Reading a Mixed Surface: A Nanobody Against a DUF3800 Domain

The chemical problem at this site is that it asks for several things at once. The target is a DUF3800 domain-containing protein from Actinomyces, and the patch in question is built mostly from helices. Its middle is greasy, lined with methionine, valine and leucine. Arginines stand along one side, and a glutamine and an aspartate sit on another. A nearby loop offers small residues and exposed backbone. A binder has to bury oily side chains, answer charges of both signs, and hydrogen bond to a bare loop, all with one small surface.

The binder was a nanobody, a single antibody domain, which reaches its target through three loops called CDR1, CDR2 and CDR3. Residues are numbered sequentially along each chain as shown.

Target sequence: MTVMAYGDESVRRRGVPEPVYLMGAYVHDTSQADPVAALSRFQHTRKLHWRDAKPKDKVAICQVIAAHGGKHLVIAAAPLEVGVREERARQRALGMLLVLLEQDYGVTRLVLERRDRAQDDKDRAVCSVMTRSGAVSDAMVLEHAYGVAESRLWVPDQVVGAYGDALAGDRSAWSHLEARTRVERVNLS

Starting binder sequence: QVQLVETGGGLVQAGGSLRLSCATSGFNLRFYIVGWYRQAPGKERELVASITGGGRTKYADSVKGRFTISRDNAKNTISLEMNSLKPDDTAVYYCNIREYFDSGDSNWGQGTQVTVSS

Structure prediction before any mutation:
């Protein structure tokens, strides 16, 4: 059976040692159950969003995710200094993510949280650069979906949220995900 | 923090061989495109060979079949095996490491002179 990845981003500028652009990914083995059904009880809207969750629910969310199969990645592009465009940080983080997904996880399909059309086109351009250069194979496919239509996108939102909270000094949720999450850095300096 | 040091240049007669090496530090080669460029007097710097983190190579037409680029991620080294050298290969050879999206501010070594005599 195949593995697929689902990705989302977060930016942290205040309360952290340095400003950072976070790109997270959830690697789902399609032969295994995902945590979405168990996560639905925490949603306040048509999707689950980390910033909307109560503090006690954040720990429980990460415990649910940790109780299910799958692996996680966080690419931290830092420092996100004044003058460094967020889109450039994203391009570099996404490029690294695609290499890791294919080479280490055998993933050739990544679904990202949809943004506007111009922003989504920039993501597709990153994938095109990576395939044309040969950094990843021509099998690599990048798609976009809304979290209301593809609930597996809820998972990387929680993972980057928990990691961001850990950078800000609160590891209580992150401690449950750490063992199954790979963290990599892109140096923006 | 990134350092690139080229070695292996020198004087060689036409038809000879050289092996260039680039020692790198401060990053993981796997996530970058790396390569060798050269610049002859009065000419623009040109790509000789490149290799991606995934191992795919690209060569200038003028060196295909004669030059071989390789990398060793564990040792952080990039190599260029140069065979059947011609006087036209005379140039300073530079090791280069760059992101896939930013070629303007990439990391360059200091260069190593290759001189091919007739």
């Amino acid at each position: 059976m195949t593995v697929m990845a689902y990705g989302d981003e977060s930016v942290r500028r205040r309360g952290v040692p340095e400003p950072v652009y976070l790109m997270g990914a959830y690697v789902h083995d399609t032969s295994q159950a995902d945590p979405v059904a168990a996560l639905s009880r925490f949603q306040h809207t048509r999707k689950l969003h980390w910033r909307d969750a109560k503090p006690k629910d954040k720990v429980a969310i990460c415990q649910v995710i940790a109780a299910h199969g799958g692996k996680h990645l966080v690419i931290a592009a830092a420092p996100l200094e004044v003058g460094v465009r967020e889109e450039r940080a994203r391009q570099r983080a996404l490029g690294m993510l695609l290499v890791l997904l294919e080479q280490d996880y055998g993933v050739t399909r990544l679904v990202l949280e949809r943004r506007d059309r111009a922003q989504d086109d920039k993501d597709r351009a990153v994938c095109s650069v990576m395939t044309r250069s040969g950094a990843v194979s021509d099998a690599m496919v990048l798609e976009h979906a809304y979290g209301v239509a593809e609930s597996r996108l809820w998972v990387p939102d929680q993972v980057v949220g928990a990691y961001g909270d850990a950078l800000a000094g609160d590891r209580s949720a992150w401690s449950h995900l750490e063992a199954r999450t790979r963290v990599e850095r892109v140096n923006l300096s | 923090q990134v350092q690139l040091v080229e070695t292996g240049g020198g004087l060689v007669q036409a038809g000879g061989s050289l092996r260039l090496s680039c020692a790198t530090s401060g990053f993981n080669l796997r996530f970058y495109i790396v390569g060798w460029y050269r610049q002859a007097p009065g000419k623009e710097r040109e790509l000789v060979a490149s290799i991606t983190g995934g191992g795919r190579t690209k060569y200038a037409d003028s060196v295909k079949g004669r030059f071989t680029i390789s990398r060793d991620n564990a040792k952080n080294t990039i190599s260029l095996e140069m065979n059947s050298l011609k006087p036209d290969d005379t140039a300073v050879y530079y090791c280069n490491i760059r992101e896939y999206f930013d070629s303007g501010d990439s990391n360059w070594g200091q260069g190593t002179q290759v001189t091919v005599s007739s």

Every structure here was modelled, and whether a change helped or hurt binding was likewise a computed prediction that no experiment has checked.

In the starting model, CDR1 placed binder Arg30 beside target Asp104 in a salt bridge, with a hydrogen bond to Gln103, although target Arg182 was close by with the same charge. Next to it, Phe31 lay on Met96, Val99 and Leu100. In CDR2, Thr52 hydrogen bonded to the backbone of Gly134, and Arg56 rested on that same glycine. CDR3 did the rest. Glu99 paired with Arg88 and Arg92, Asp102 with Arg88, Tyr100 covered Met130, Ser133 and Ala135, and Phe101 filled the greasy center between Gln91, Arg92, Gly95, Val126, Val129 and Met130. This was our first running best.

Arginine 30 to tryptophan: a much worse binder, by prediction. Arg30 had been the CDR1 residue that answered Asp104 and Gln103. The model found no trustworthy placement for Trp30, so its new contacts can't be read. Tryptophan is bulky and carries no charge, so it could not have replaced the salt bridge, which probably accounts for part of the loss. The running best stayed as it was.

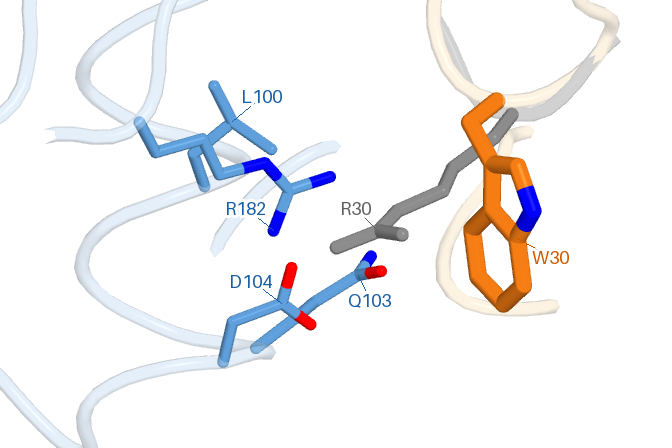
Arginine 30 to tryptophan, with the variant laid onto the earlier design's pose: old side chain gray, new one orange, and target residues Leu100, Gln103, Asp104 and Arg182 blue. The close-ups each come from a single predicted structure, whose polar contacts are dashed; the discussion ignores those that don't recur across predictions.

With phenylalanine 31 to leucine engineered into this binder, the target was predicted to find it a looser partner. In CDR1, Phe31 had covered Met96, Val99 and Leu100. Leu31 still reached Met96 and Leu100 but let go of Val99. Over in CDR3, Glu99 lost its salt bridge with Arg88, and Asp102 no longer lay against that arginine. Leucine is oily too, but smaller and not aromatic, so it likely covered the patch less well. The running best was kept.

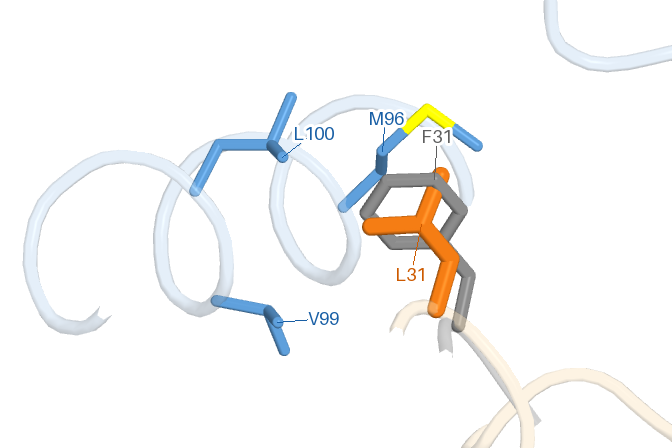
Phenylalanine 31 to leucine, with target residues Met96, Val99 and Leu100.

Let's talk about tyrosine 32 to glutamate. It was predicted to hurt binding to the target. Tyr32, at the end of the same CDR1 stretch, had made only slight contact with Arg92. Glu32 packed against Arg92 and formed a salt bridge with it, which sounds like a gain. But the whole binder shifted. Glu99 lost its own contacts with Arg92, and Tyr100 came away from Ser133. New contacts appeared from Val2 and the backbone of Gly26 to Asn187, and from Ile33 to Ala135. The likeliest reading is that the new acid competed for an arginine that was already paired. The running best did not change.

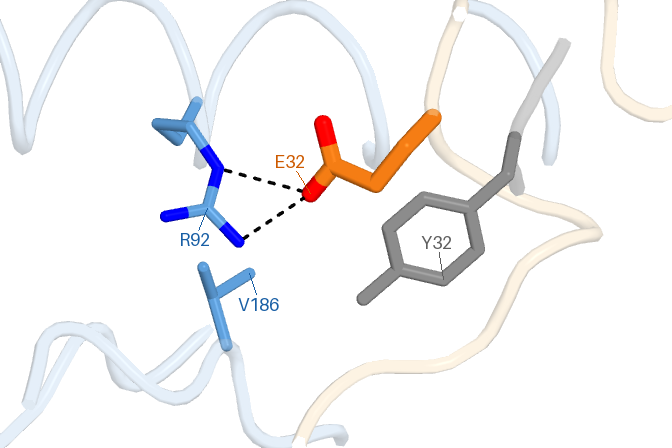
Tyrosine 32 to glutamate, with target residues Arg92 and Val186.

Scoring of a four-part variant, arginine 30 to isoleucine, phenylalanine 31 to leucine, tyrosine 32 to isoleucine and glycine 54 to isoleucine, placed it about level with the running best in predicted binding. Ile30 gave up the polar contacts with Gln103 and Asp104 and settled on Met96, Val99 and Leu100, the ground Phe31 had held. Leu31 moved to Arg92, Gly95 and Met96. Ile32 found no steady contact, while Ile54, in CDR2, packed on Gln103, which Gly54 had only grazed. Asn28 gained a hydrogen bond to the backbone of Asn187, but Glu99 lost its salt bridge with Arg88 and its packing on Arg92, and Asp102 lost its packing on Arg88. Perhaps the oily gains offset the charged losses. With four mutations together, no one of them can be judged, and the running best stood.

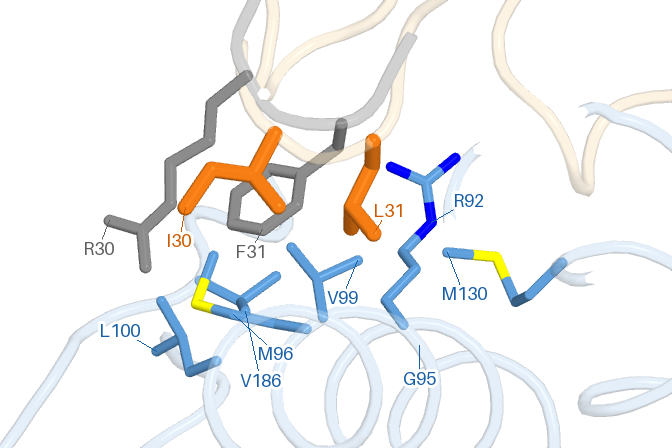
Phenylalanine 31 to leucine and arginine 30 to isoleucine, with the old binder laid onto the new pose and target residues Arg92, Gly95, Met96, Val99, Leu100, Met130 and Val186.

In simulations of the complex, the phenylalanine 31 to valine variant was predicted to bind far less favorably than the running best. Phe31 was again the residue covering Met96, Val99 and Leu100. For Val31 the model gave no dependable position, so we can't say which contacts survived. Valine is smaller still than leucine, and it may simply have been too short to cover that patch. The running best remained.

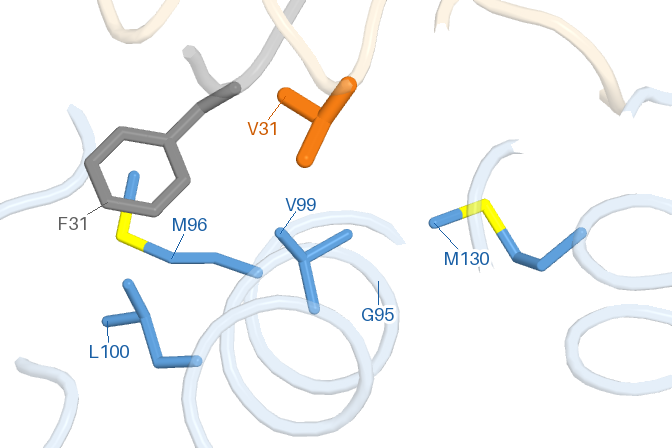
Phenylalanine 31 to valine, with target residues Gly95, Met96, Val99, Leu100 and Met130.

Glycine 53 to aspartate, arginine 56 to aspartate, tyrosine 100 to tryptophan and aspartate 102 to tyrosine, made together: a much worse binder, by prediction. Before, Gly53 had come just within reach of Gln103, Arg56 had rested on Gly134, Tyr100 had covered Met130, Ser133 and Ala135, and Asp102 had paired with Arg88. None of the four replacements could be placed with confidence. Tyrosine at 102 has no negative charge to offer Arg88, which may have contributed, but the blame can't be divided among the four. The running best was unchanged.

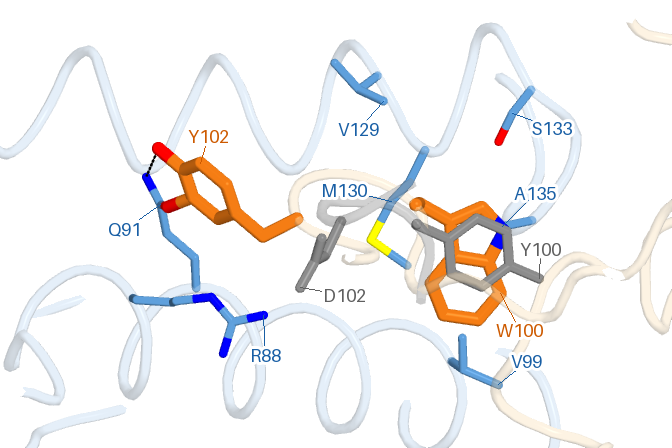
Tyrosine 100 to tryptophan and aspartate 102 to tyrosine, with target residues Arg88, Gln91, Val99, Val129, Met130, Ser133 and Ala135.

With phenylalanine 101 to methionine engineered in, the target was predicted to find the binder a more or less unchanged partner. Phe101 sits in the middle of CDR3 and had filled the greasy center. Met101 kept Gln91, Arg92, Val126, Val129 and Met130, lost Gly95, and gained a hydrogen bond from its backbone to Arg88. Against that, Glu99 lost its salt bridge with Arg88, and Asp102 its packing there. Methionine is also long and oily, which probably explains how it held most of the site. A level result replaced nothing, so Phe101 stayed.

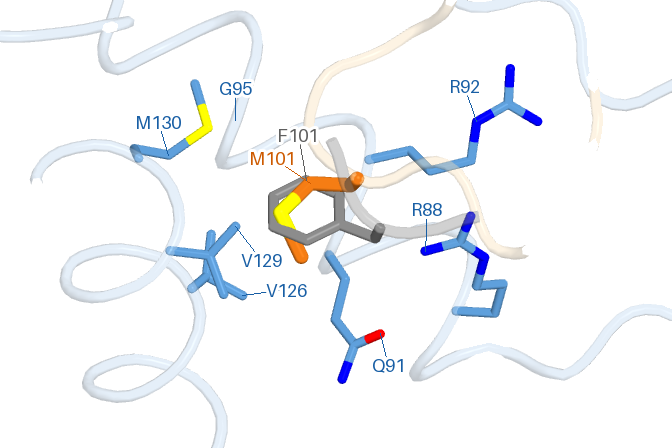
Phenylalanine 101 to methionine, with target residues Arg88, Gln91, Arg92, Gly95, Val126, Val129 and Met130.

Let's talk about glutamate 99 to aspartate. It was predicted to help binding to the target. Glu99, in CDR3, had bridged Arg88 and Arg92 and packed on Arg92. Asp99 kept both salt bridges without the packing. Binder Asp105 now joined in with a salt bridge to Arg92, while Asp102 lost its contacts with Arg88. Aspartate carries the same charge on a shorter side chain, and that shorter reach may have suited the arginines better. This variant became the running best, so Asp99 was carried forward.

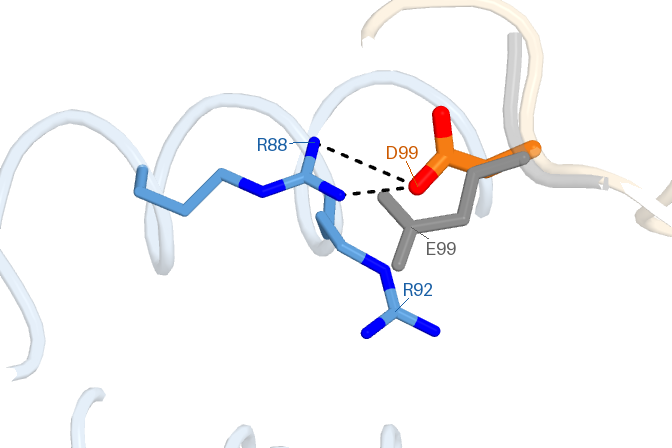
Glutamate 99 to aspartate, with target residues Arg88 and Arg92.

Scoring of arginine 30 to glutamine placed it below the running best in predicted binding. In the new running best, Arg30 still held its salt bridge with Asp104, close to the like-charged Arg182. Gln30 packed on Val99 and Gln103 and hydrogen bonded to both Gln103 and Asp104. So it had plenty of contacts, but no charge. A neutral hydrogen bond to Asp104 was probably a poor exchange for a salt bridge. Arg30 stayed in the running best.

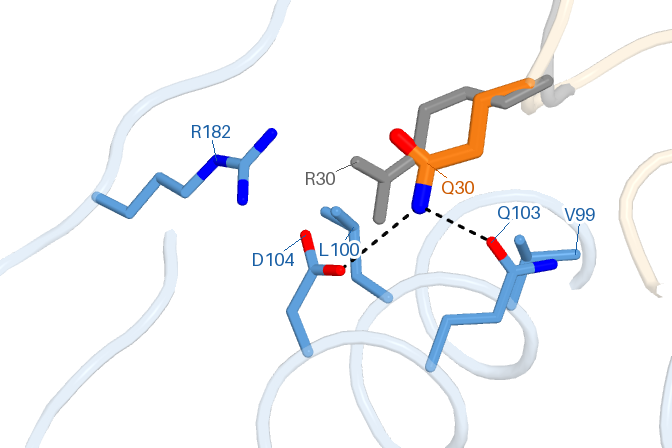
Arginine 30 to glutamine, with target residues Val99, Leu100, Gln103, Asp104 and Arg182.

In simulations of the complex, the phenylalanine 31 to serine variant was predicted to bind about as favorably as the running best. Ser31 kept a touch on Met96, gave up Val99 and Leu100, and hydrogen bonded to Arg92. Elsewhere, the backbone of Gly26 bonded to Asn187, Asn28 bonded to the backbone of Arg185, and Thr52 packed on Ala135, while Asp105 lost its salt bridge with Arg92. These new polar contacts may have paid for the lost oily ones, so size alone does not settle what position 31 needs. Phe31 was retained.

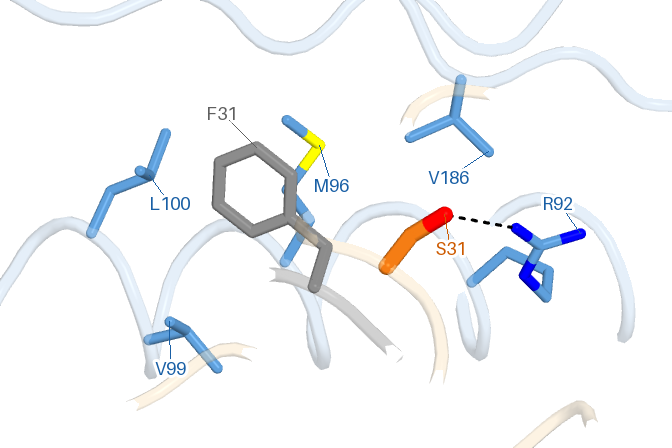
Phenylalanine 31 to serine, with target residues Arg92, Met96, Val99, Leu100 and Val186.

Phenylalanine 101 to methionine, tried again now that residue 99 was aspartate: a worse binder, by prediction. Met101 still lay on Gln91, Val126, Val129 and Met130, and exchanged Gly95 for Arg92. The salt bridges from Asp99 and Asp105 to Arg88 disappeared. Losing two charged pairs may explain the drop, but the earlier methionine variant also lost a salt bridge to Arg88 and came out level, so the contacts explain the difference only in part. Phe101 remained.

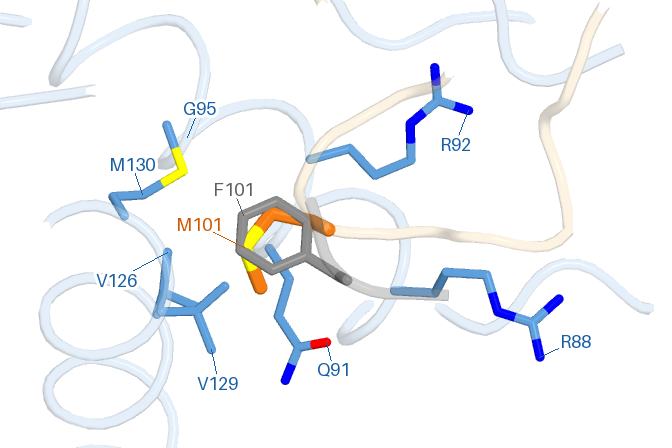
Phenylalanine 101 to methionine in the aspartate 99 background, with target residues Arg88, Gln91, Arg92, Gly95, Val126, Val129 and Met130.

With arginine 30 to isoleucine, glycine 54 to tyrosine, arginine 56 to asparagine and tyrosine 100 to isoleucine engineered in together, the target was predicted to find the binder a much looser partner. Ile30 lost the salt bridge to Asp104 and only brushed Met96 and Val99. Tyr54 did pack on Gly134 and Ala135. Asn56 lost the hydrogen bond that Arg56 had made to the backbone of Arg132. Ile100 left Met130, Ser133 and Ala135 for Val129. The pose moved, Phe31 lost Val99 and Leu100, and Asp105 lost Arg92. The likely cause is the loss of polar and aromatic contacts together, with no way to share it out. The running best held.

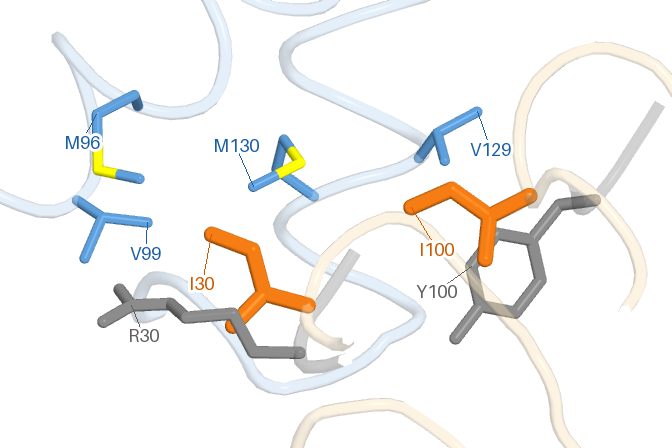
Arginine 30 to isoleucine and tyrosine 100 to isoleucine, with the old binder laid onto the new pose and target residues Met96, Val99, Val129 and Met130.

Let's talk about glycine 53 to serine. It was predicted to help binding to the target. Gly53, in CDR2, had merely grazed Gln103. Ser53 packed on Val99 and Ala135, and its backbone hydrogen bonded to Gln103. Next door, the backbone of Gly54 bonded to the backbone of Ala135. Asp102 regained a salt bridge with Arg88, while Asp105 lost the one with Arg92. Glycine has no side chain to offer, and serine probably added just enough to fill a small space. This variant became the running best.

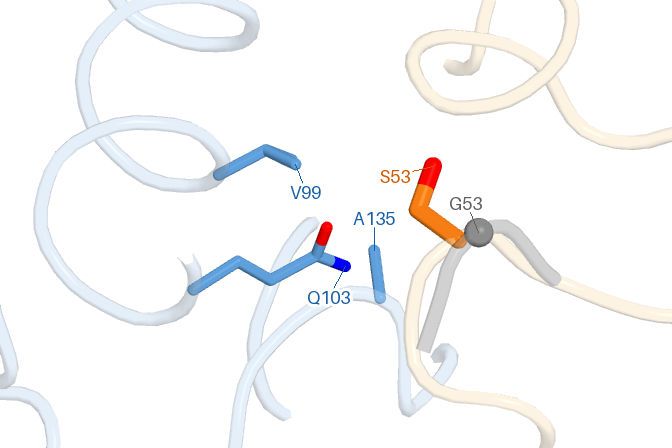
Glycine 53 to serine, with target residues Val99, Gln103 and Ala135.

Scoring of phenylalanine 101 to tyrosine placed it far below the running best in predicted binding. Tyr101 held Gln91, Val126 and Val129 and hydrogen bonded to the backbone of Val126, but it lost Arg92, Gly95 and Met130. In CDR2, Ser53 lost its packing on Val99 and Ala135, and Gly54 its backbone bond to Ala135. Tyrosine is phenylalanine plus a polar hydroxyl, and that group was probably unwelcome in so oily a place, even with a hydrogen bond. Phe101 stayed once more.

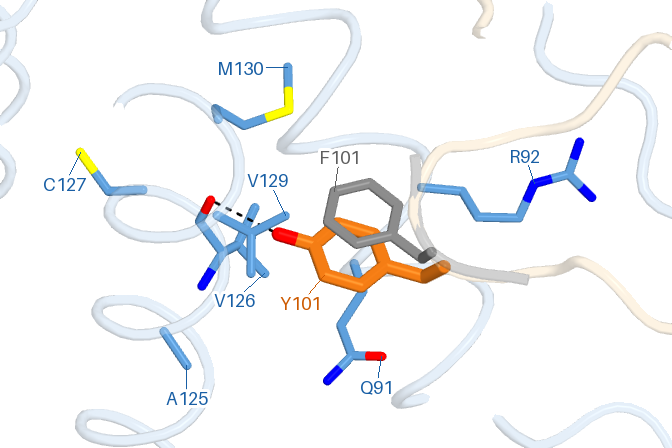
Phenylalanine 101 to tyrosine, with target residues Gln91, Arg92, Ala125, Val126, Cys127, Val129 and Met130.

In simulations of the complex, a variant combining isoleucine 33 to leucine, threonine 52 to serine, lysine 58 to asparagine and arginine 98 to serine was predicted to bind more favorably than the running best. Only position 52 touched the target steadily, before or after. Thr52 had hydrogen bonded to the backbone of Gly134, and Ser52 did so to the backbones of both Ser133 and Gly134. Asp102 lost its salt bridge with Arg88. Serine is the smaller residue and may have fitted closer to the loop, but the other three mutations could have mattered in ways the contacts don't show. All four were carried into the new running best.

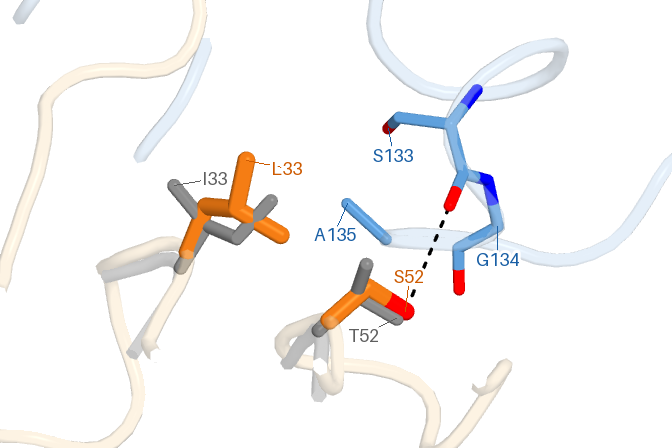
Threonine 52 to serine and isoleucine 33 to leucine, with target residues Ser133, Gly134 and Ala135.

Glycine 55 to glutamate, arginine 56 to serine, tyrosine 100 to tryptophan and aspartate 102 to glutamate, made together: a much worse binder, by prediction. Glu55 found no steady contact. Ser56 lost the hydrogen bond to the backbone of Arg132 and just skimmed Ser133 and Gly134. Trp100 left Met130, Ser133 and Ala135 for Val126 and Val129. Glu102 did gain a salt bridge with Arg92, but Tyr32 lost its hydrogen bond to that arginine. Ser53 traded its packing on Ala135 for a hydrogen bond to the backbone there, and Gly54 lost its backbone bond to Gly134. One new charged pair probably could not repay the contacts lost around the loop, though no single mutation can be singled out. The running best was kept.

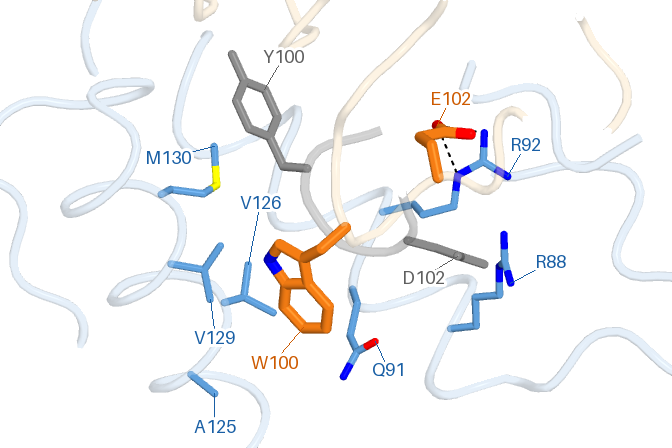
Tyrosine 100 to tryptophan and aspartate 102 to glutamate, with target residues Arg88, Gln91, Arg92, Ala125, Val126, Val129 and Met130.

With tyrosine 32 to tryptophan engineered in, the target was predicted to find the binder a practically unchanged partner. Tyr32 had by now been hydrogen bonding to Arg92, and Trp32 made only slight contact with it. Both are large and aromatic, and that bond perhaps contributed little. Tyr32 stayed.

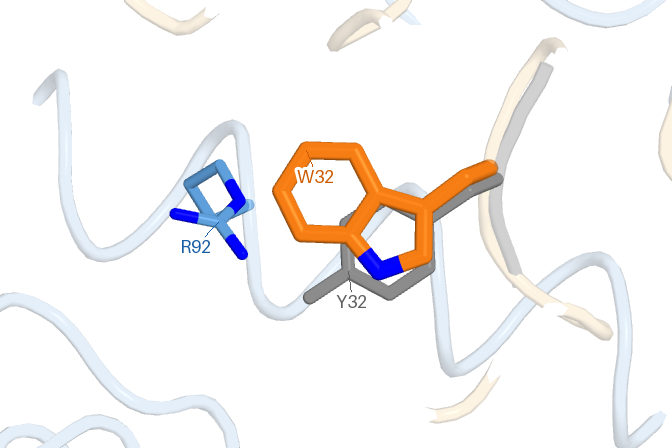
Tyrosine 32 to tryptophan, with target residue Arg92.

That left the variant with Leu33, Ser52, Asn58 and Ser98, built on Asp99 and Ser53, as the overall best. It was predicted to bind far better than the starting design, and its modelled interface was a confident one.

Final binder sequence: QVQLVETGGGLVQAGGSLRLSCATSGFNLRFYLVGWYRQAPGKERELVASISSGGRTNYADSVKGRFTISRDNAKNTISLEMNSLKPDDTAVYYCNISDYFDSGDSNWGQGTQVTVSS

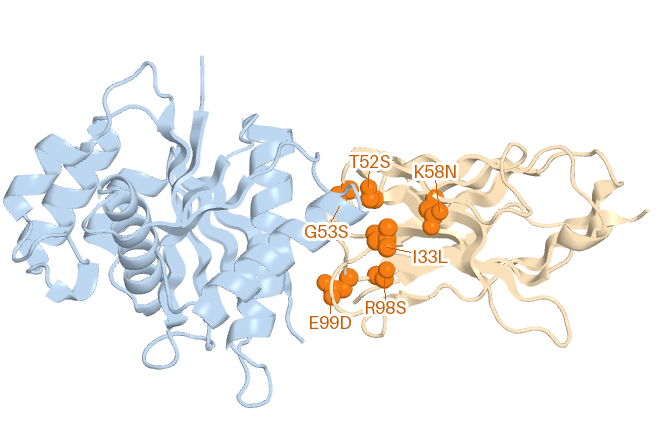
The whole final complex, with the target pale blue, the binder pale orange, and the side chains that differ from the start shown as orange spheres.

So what does this target want from a binder? The predictions favor a large, purely oily side chain at position 101, set among Val126, Val129 and Met130. Phenylalanine served best, methionine was level once and worse once, and tyrosine was much worse. They favor a positive charge at position 30 to meet Asp104. Tryptophan and glutamine each fell short there, while isoleucine came only in groups, one level and one much worse. Facing Arg88 and Arg92, they favor acids in CDR3, with aspartate ahead of glutamate at 99. By the same predictions, an extra acid at 32 is best avoided, though tryptophan there was harmless.

Position 31 is less clear. In the predictions, phenylalanine beat leucine and valine singly, yet serine matched it. Along the Ser133 to Ala135 loop, small residues in CDR2 look favorable: serine at 53, and probably serine at 52, though that one came with companions. Arg56 and Tyr100 also seem worth keeping, since every variant that replaced them was predicted to be much worse, but they were always replaced together and alongside other mutations, so that advice remains tentative.